# Side-chain replacements in a nanobody directed at YlxQ

The target was YlxQ, an RNA-binding protein from Lactobacillales. The site was a largely helical surface with an adjoining loop, presenting charged, polar and aromatic side chains. All structures and binding outcomes below were computed, and none was measured experimentally.

Target sequence: MNEGNRQKAMNLIGLAMRAGKLITGEELTIADIRNEKAKIVFVANDASENTKKKVKDKSSYYEVPCFELFSEAEITQMIGKPRKVFGIVDNGFAKKTKELIEG

Starting nanobody: EVQLLESGGGEVQPGGSLRLSCAASGFTFSYAAMSWYRQAPGKQREWVSTIFHYGDTSYAESVKGRFTISRDNAKNTLYLQMSSLRAEDTAVYYCAKLLPGSEDIRDPSGYTYWGQGTLVTVKP

The two are predicted to dock like this:
Amino acid sequence: MNEGNRQKAMNLIGLAMRAGKLITGEELTIADIRNEKAKIVFVANDASENTKKKVKDKSSYYEVPCFELFSEAEITQMIGKPRKVFGIVDNGFAKKTKELIEG
Amino acid sequence: EVQLLESGGGEVQPGGSLRLSCAASGFTFSYAAMSWYRQAPGKQREWVSTIFHYGDTSYAESVKGRFTISRDNAKNTLYLQMSSLRAEDTAVYYCAKLLPGSEDIRDPSGYTYWGQGTLVTVKP
């Protein structure tokens, strides 16, 4: 992912947070993976290996795209609170974000 | 709709190697966990290996260290590299897609979509 698209993705995730379209926190995000509400999920690239595996396994079981693109510090910058895990629960925001990440 | 097509089976001597392929279509391959199973004559289907969408792998104890599962998401293809083959590895090998929401990767009941199978025979 190029740096311009990275910044656009971060801005879009921040907008999704302000629009009430994110779920944040490990347990709440995993619950929304299971409930099929989470459309795309992120885990901090500096989260523990246990946290990463837990989130990534659940996303694989439920066929939800999962990315390790941002540090906890970057996530805090985007959403205004310290989180290691979050998901986008809106199809429109999720589609646009995925397009920026993939290309 | 979902289609899985295995290839690469054949006859091989003990200690030999084979590479199986599974072409996948009808679903978003890069999001799915994929598995290999095998069925020897007169036996139930046996889990061999799983690869998660993020690339982590798991293996049955009987094949650990001899078989390598891999995937190419750009080609929608699952692979099984088999080495140090033994007579007990003789079986029809099946590619399988995990049911969305199933966490039973090691039980055939966690899978609805199966390929037709490819036969691997290890002979003297």
């Amino acid at each position: 992912m190029n740096e311009g698209n990275r910044q656009k993705a971060m801005n879009l995730i921040g907008l999704a947070m302000r629009a009430g379209k994110l779920i944040t926190g490990e347990e709440l995000t995993i619950a929304d993976i299971r409930n099929e509400k989470a459309k795309i999920v992120f885990v901090a690239n500096d989260a523990s290996e246990n946290t990463k595996k837990k989130v990534k396994d659940k996303s694989s079981y439920y066929e939800v795209p999962c990315f390790e693109l941002f540090s906890e510090a970057e996530i805090t910058q985007m959403i205004g609170k310290p989180r290691k895990v979050f998901g986008i629960v809106d199809n429109g925001f999720a589609k646009k974000t995925k397009e920026l990440i993939e290309g | 709709e979902v289609q899985l097509l295995e290839s690469g089976g054949g006859e091989v001597q003990p200690g030999g190697s084979l590479r199986l392929s599974c072409a996948a279509s009808g679903f978003t391959f890069s999001y799915a966990a994929m598995s290999w199973y095998r069925q020897a004559p007169g036996k139930q289907r046996e889990w061999v290996s799983t690869i998660f969408h993020y690339g982590d792998t798991s293996y049955a104890e009987s094949v650990k260290g001899r078989f390598t599962i891999s995937r190419d998401n750009a080609k929608n293809t699952l692979y099984l590299q088999m080495s140090s083959l033994r007579a007990e590895d003789t079986a029809v090998y099946y590619c399988a897609k995990l049911l969305p929401g199933s966490e039973d990767i090691r039980d055939p009941s966690g899978y609805t979509y199966w390929g037709q199978g490819t036969l691997v025979t290890v002979k003297p």

Residues were numbered sequentially along each chain, not by an antibody scheme. The nanobody's three binding loops, CDR1, CDR2 and CDR3, initially met the target between K53 and P65. Each design was made from the running best and compared with it.

## CDR2 and neighboring loops along the target helix

The first design replaced Y with D at position 54 in CDR2, where the tyrosine had rested against target K56 and D57 and hydrogen-bonded to D57. Predicted binding fell sharply, and no reliable pose emerged. Aspartate probably gave up the ring's packing while placing a negative charge beside the acidic D57.

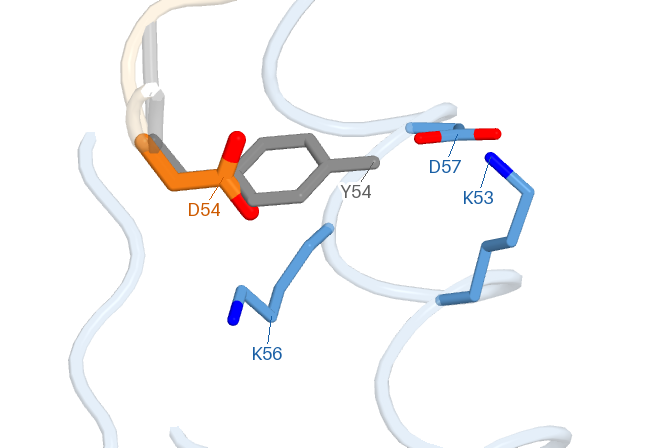
Y to D at position 54, overlaid on the earlier pose, with the old side chain gray, the new one orange and target K53, K56 and D57 blue. Throughout, dashed lines are the polar contacts of just the one model drawn; the description keeps to bonds found in a majority of the models.

The next design combined F to Y at position 52 in CDR2 with G to S at position 101 in CDR3. The phenylalanine had lain against target D57, S60 and Y61, and the glycine had shared a backbone hydrogen bond with Y61. The pair greatly weakened modelled binding and left the pose uncertain. Either enlargement might have crowded the helix.

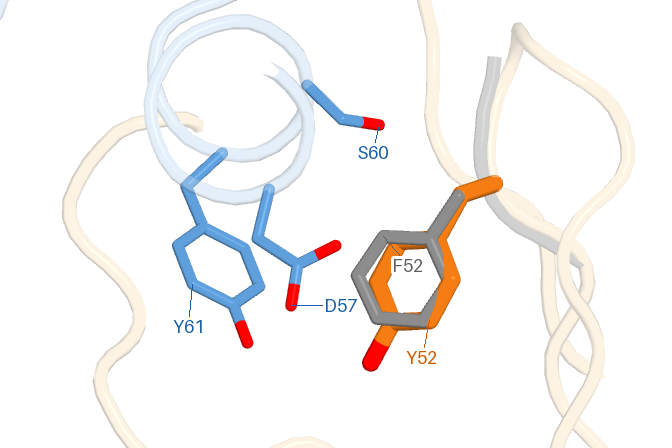
F to Y at position 52, overlaid on the earlier pose, with target D57, S60 and Y61.

A to K at position 32 in CDR1 was paired with H to L at position 53 in CDR2. The alanine had touched target E63, while the histidine had hydrogen-bonded to target S59, S60 and V64. With these replacements, predicted binding became much worse, and the nanobody could not be placed reliably. Lysine's bulk or leucine's lack of polar groups could have been responsible.

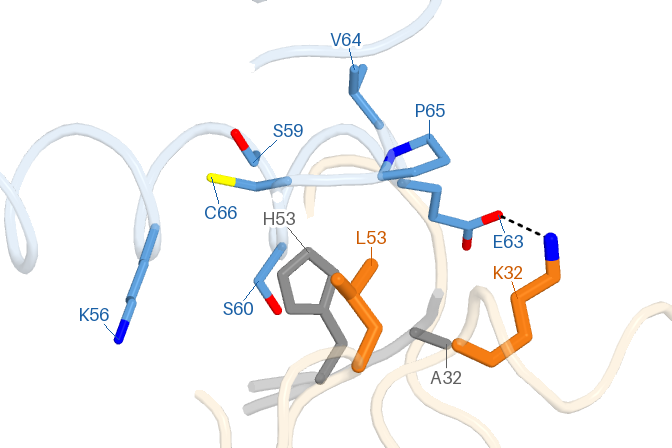
A to K at position 32 and H to L at position 53, with target S59, S60, E63 and V64.

F to R at position 52 removed the ring that had contacted target D57, S60 and Y61. The computed effect on engagement was a large reduction, with no dependable pose. Although arginine could in principle pair with D57, the patch appeared better suited to a flat, nonpolar ring.

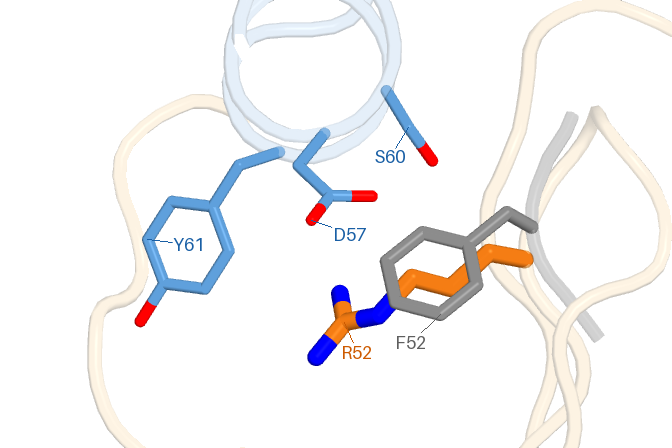
F to R at position 52, with target D57, S60 and Y61.

Y to Q at position 54 put a neutral amide where tyrosine had met target K56 and D57. This variant greatly reduced predicted binding and yielded no trustworthy pose. Charge repulsion alone therefore seemed insufficient to explain this position, and loss of the ring was the likelier common cause. The starting design remained the running best.

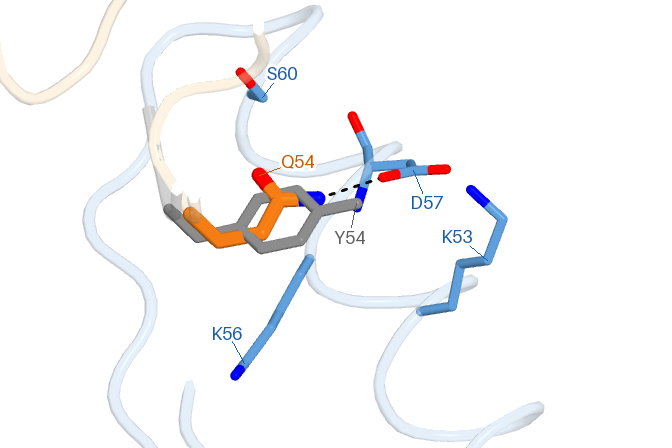
Y to Q at position 54, with target K53, K56, D57 and S60.

## CDR3 near target Y62 and CDR2 near target S60

P to R at position 100 in CDR3 replaced a proline that had leaned on target E63. The replacement greatly strengthened predicted binding and was carried forward. Arginine lay against target E36, Y62 and E63, formed a salt bridge with E36 and hydrogen-bonded to the Y62 backbone. Its length and positive charge probably let it use an acidic region that proline could not span.

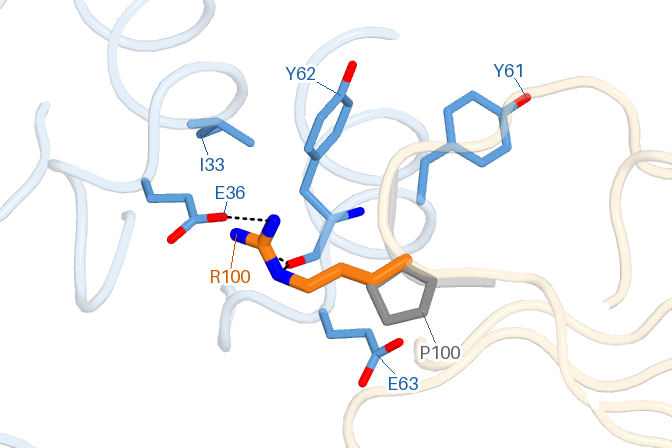
P to R at position 100, with target E36, Y61, Y62 and E63.

R to W at position 100 was then combined with S to W at position 102. The arginine had bridged to target E36, whereas the serine had only grazed target Y61. Modelled binding became far worse, with no credible pose. Loss of the salt bridge or crowding by the large rings could have contributed, but their effects were not separated.

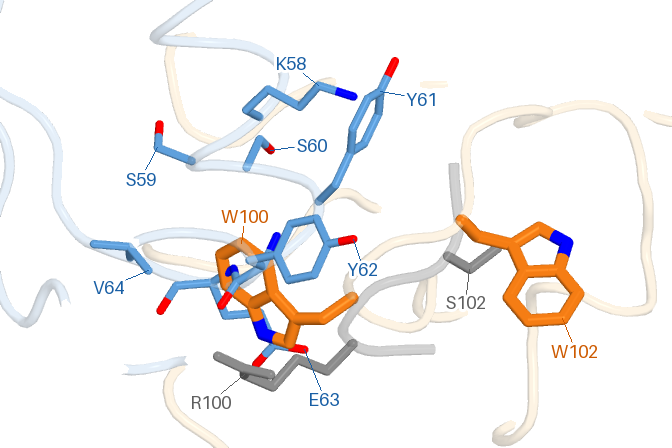
R to W at position 100 and S to W at position 102, overlaid on the earlier pose, with target K58 through V64.

H to S at position 53 shortened a residue that had packed against target S59 and S60 and hydrogen-bonded to both and to the V64 backbone. Predicted engagement improved, and this design became the running best. Serine concentrated its contacts on target S60, retaining packing and hydrogen bonds there. A small hydroxyl side chain may have fitted more comfortably, despite reaching fewer residues.

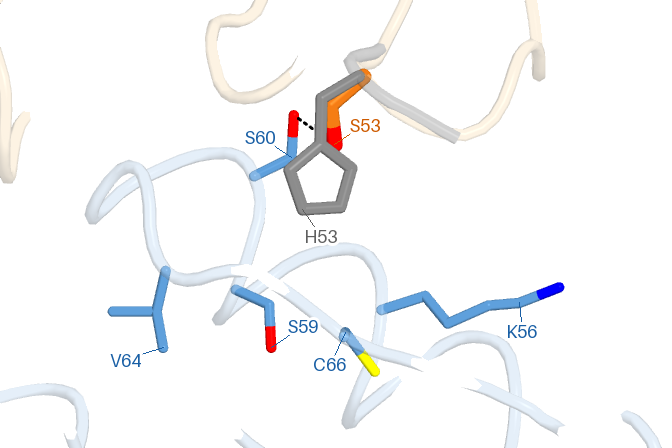
H to S at position 53, with target S59, S60 and V64.

L to R at position 99 altered a CDR3 residue in only marginal contact with target Y61. The variant did essentially nothing to predicted binding and was not retained. Arginine also merely brushed Y61, suggesting that this side chain contributed little to the interface.

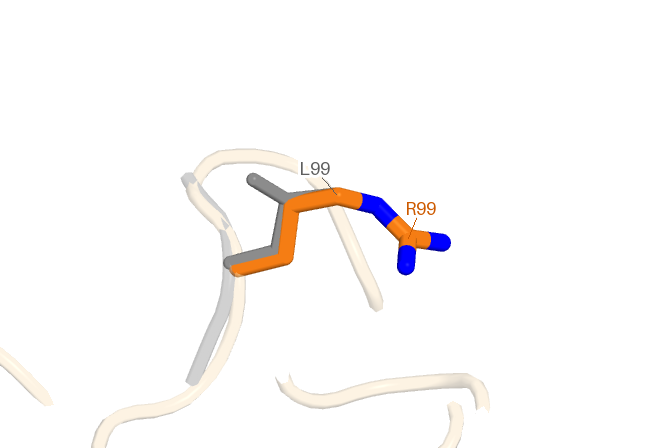
L to R at position 99, with no target residue near enough to be drawn.

## Contacts across the helix and its adjoining loop

Y to T at position 31 in CDR1 accompanied Y to T at position 54. The former ring had covered target E63 and P65, and the latter target K56 and D57. Together the replacements severely weakened computed binding, leaving no reliable pose. Threonine was probably too short to reproduce the packing, although the known sensitivity of position 54 left the role of position 31 unresolved.

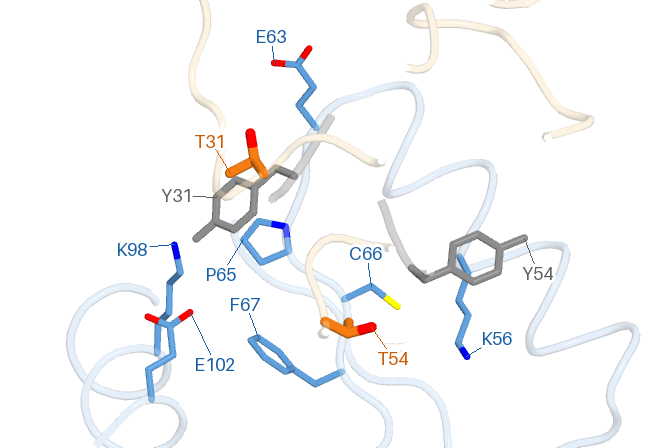
Y to T at positions 31 and 54, with target K56, E63, P65 and K98.

R to M at position 100 exchanged the arginine bonded to target E36 and the Y62 backbone for an uncharged chain. Predicted binding got worse, and arginine stayed. Methionine still lay against target E36, Y62 and E63 but made neither polar interaction, implying that arginine's advantage went beyond packing.

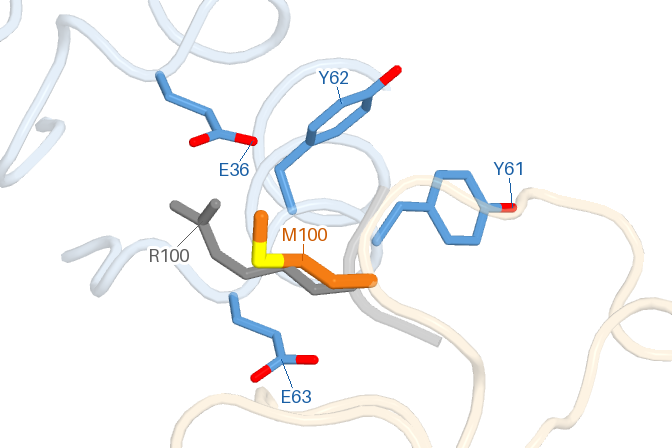
R to M at position 100, with target E36, Y61, Y62 and E63.

S to R at position 53 replaced the serine hydrogen-bonded to target S60. The effect on modelled engagement was a steep decline, and the pose was uncertain. Arginine was probably too large for this close approach, consistent with serine having outperformed histidine.

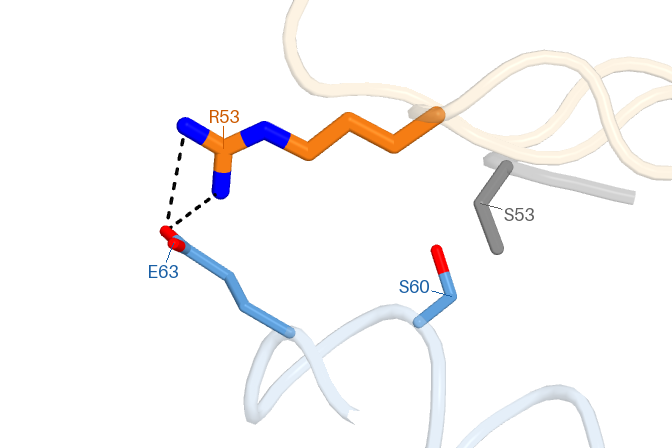
S to R at position 53, with target S60 and E63.

A to I at position 33 in CDR1 came with D to A at position 56 in CDR2. The original alanine had scarcely reached target S60, and the aspartate had formed a salt bridge with target K53. This variant improved predicted binding and became the running best. Binder I33 packed against target S60 and Y61, while binder A56 made no persistent contact. Binder A32 and S53 also lost their packing on target E63 and S60, respectively. Isoleucine's added nonpolar surface may have outweighed these losses, but neither replacement was tested alone.

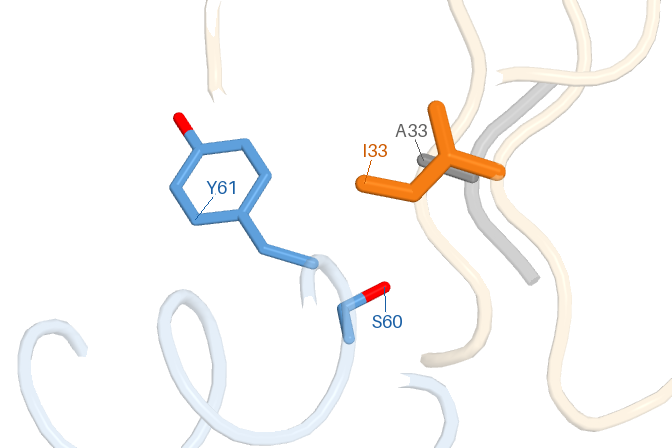
A to I at position 33, with target S60 and Y61.

## The helix face at target D57 and Y61

Y to K at position 54 introduced a positive charge where tyrosine had contacted target K56 and D57. It weakened predicted binding drastically, and no dependable pose was found. Acidic, neutral and basic replacements had now behaved alike, suggesting that tyrosine's ring and hydroxyl mattered more than charge.

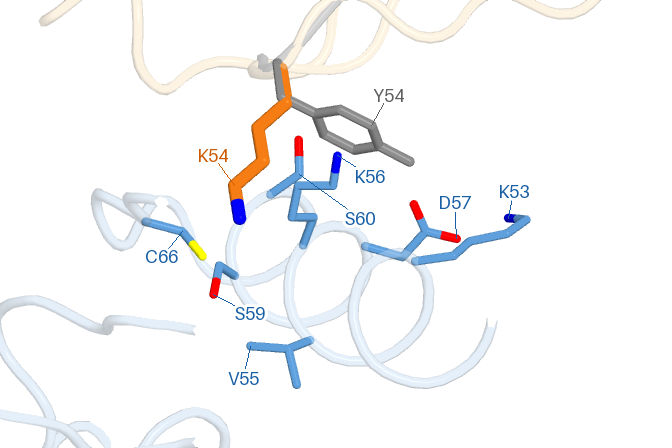
Y to K at position 54, overlaid on the earlier pose, with target K53, K56, D57 and S60.

G to L at position 101 added a branched side chain where the nanobody backbone had hydrogen-bonded to that of target Y61. Modelled binding became much worse, without a reliable pose. That close backbone approach may have depended on glycine's small size or conformational freedom.

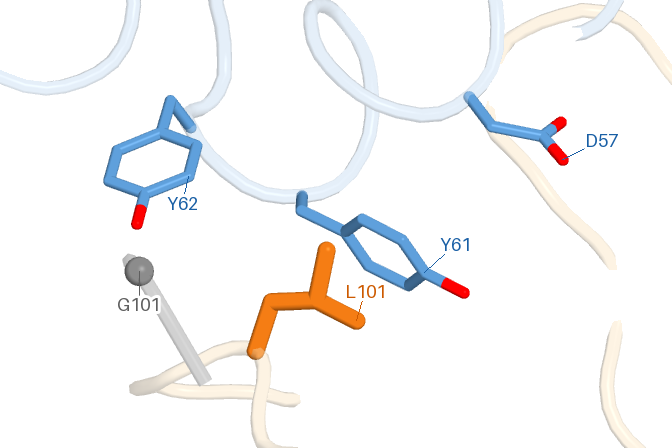
G to L at position 101, overlaid on the earlier pose, with target D57, Y61 and Y62.

G to M at position 101 placed an unbranched side chain at the same contact with target Y61. Predicted engagement was greatly reduced. Methionine kept the backbone hydrogen bond and touched target Y62, and binder Y54 gained contact with target S60, but binder R100 lost its packing against target E36. These changes did not readily explain so large a decline, though a side chain here may have strained the loop.

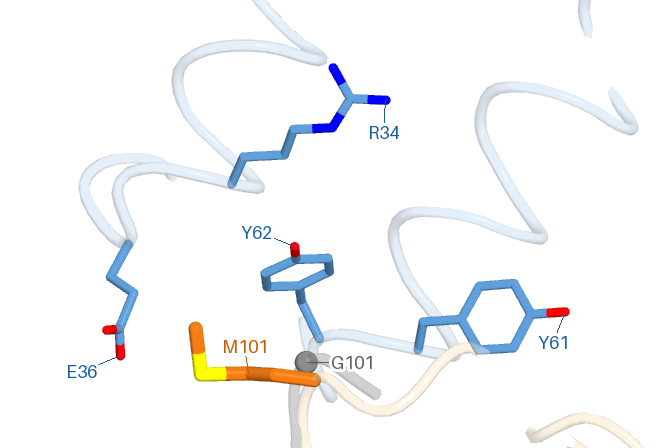
G to M at position 101, with target R34, E36, Y61 and Y62.

## The interface as a whole

The best design overall carried A to I at position 33, H to S at position 53, D to A at position 56 and P to R at position 100. Its predicted binding was far better than that of the start, and its interface was modelled with confidence.

Final nanobody: EVQLLESGGGEVQPGGSLRLSCAASGFTFSYAIMSWYRQAPGKQREWVSTIFSYGATSYAESVKGRFTISRDNAKNTLYLQMSSLRAEDTAVYYCAKLLRGSEDIRDPSGYTYWGQGTLVTVKP

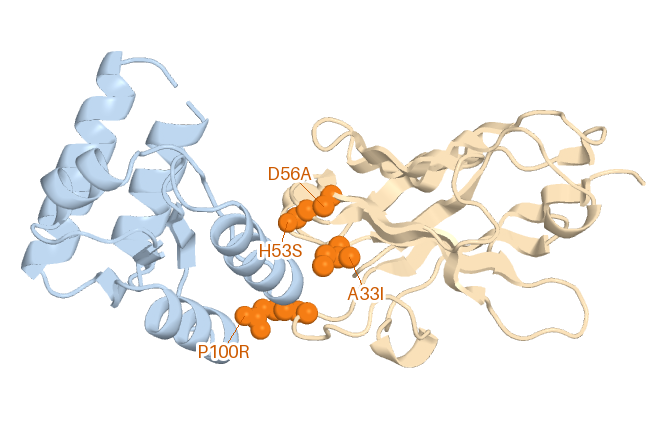
The final complex, with the target pale blue, the nanobody pale orange and side chains differing from the start as orange spheres.

The predictions favored aromatic rings against the target helix, with binder F52 over target D57, S60 and Y61 and binder Y54 over target K56 and D57. They preferred a small polar residue at binder position 53, glycine at 101 for the backbone contact with target Y61, and arginine at 100 to reach target E36 and Y62. Isoleucine at 33 was favored together with alanine at 56, so the salt bridge to target K53 appeared dispensable.

Binder Y31 packed against target E63, P65 and K98, while binder K97 and E103 formed salt bridges with target E63 and K58, respectively, although none of these positions was tested alone. The predictions argued against removing the rings at binder positions 52 and 54, placing a bulky residue at 53, giving up the positive charge at 100 or adding a side chain at 101.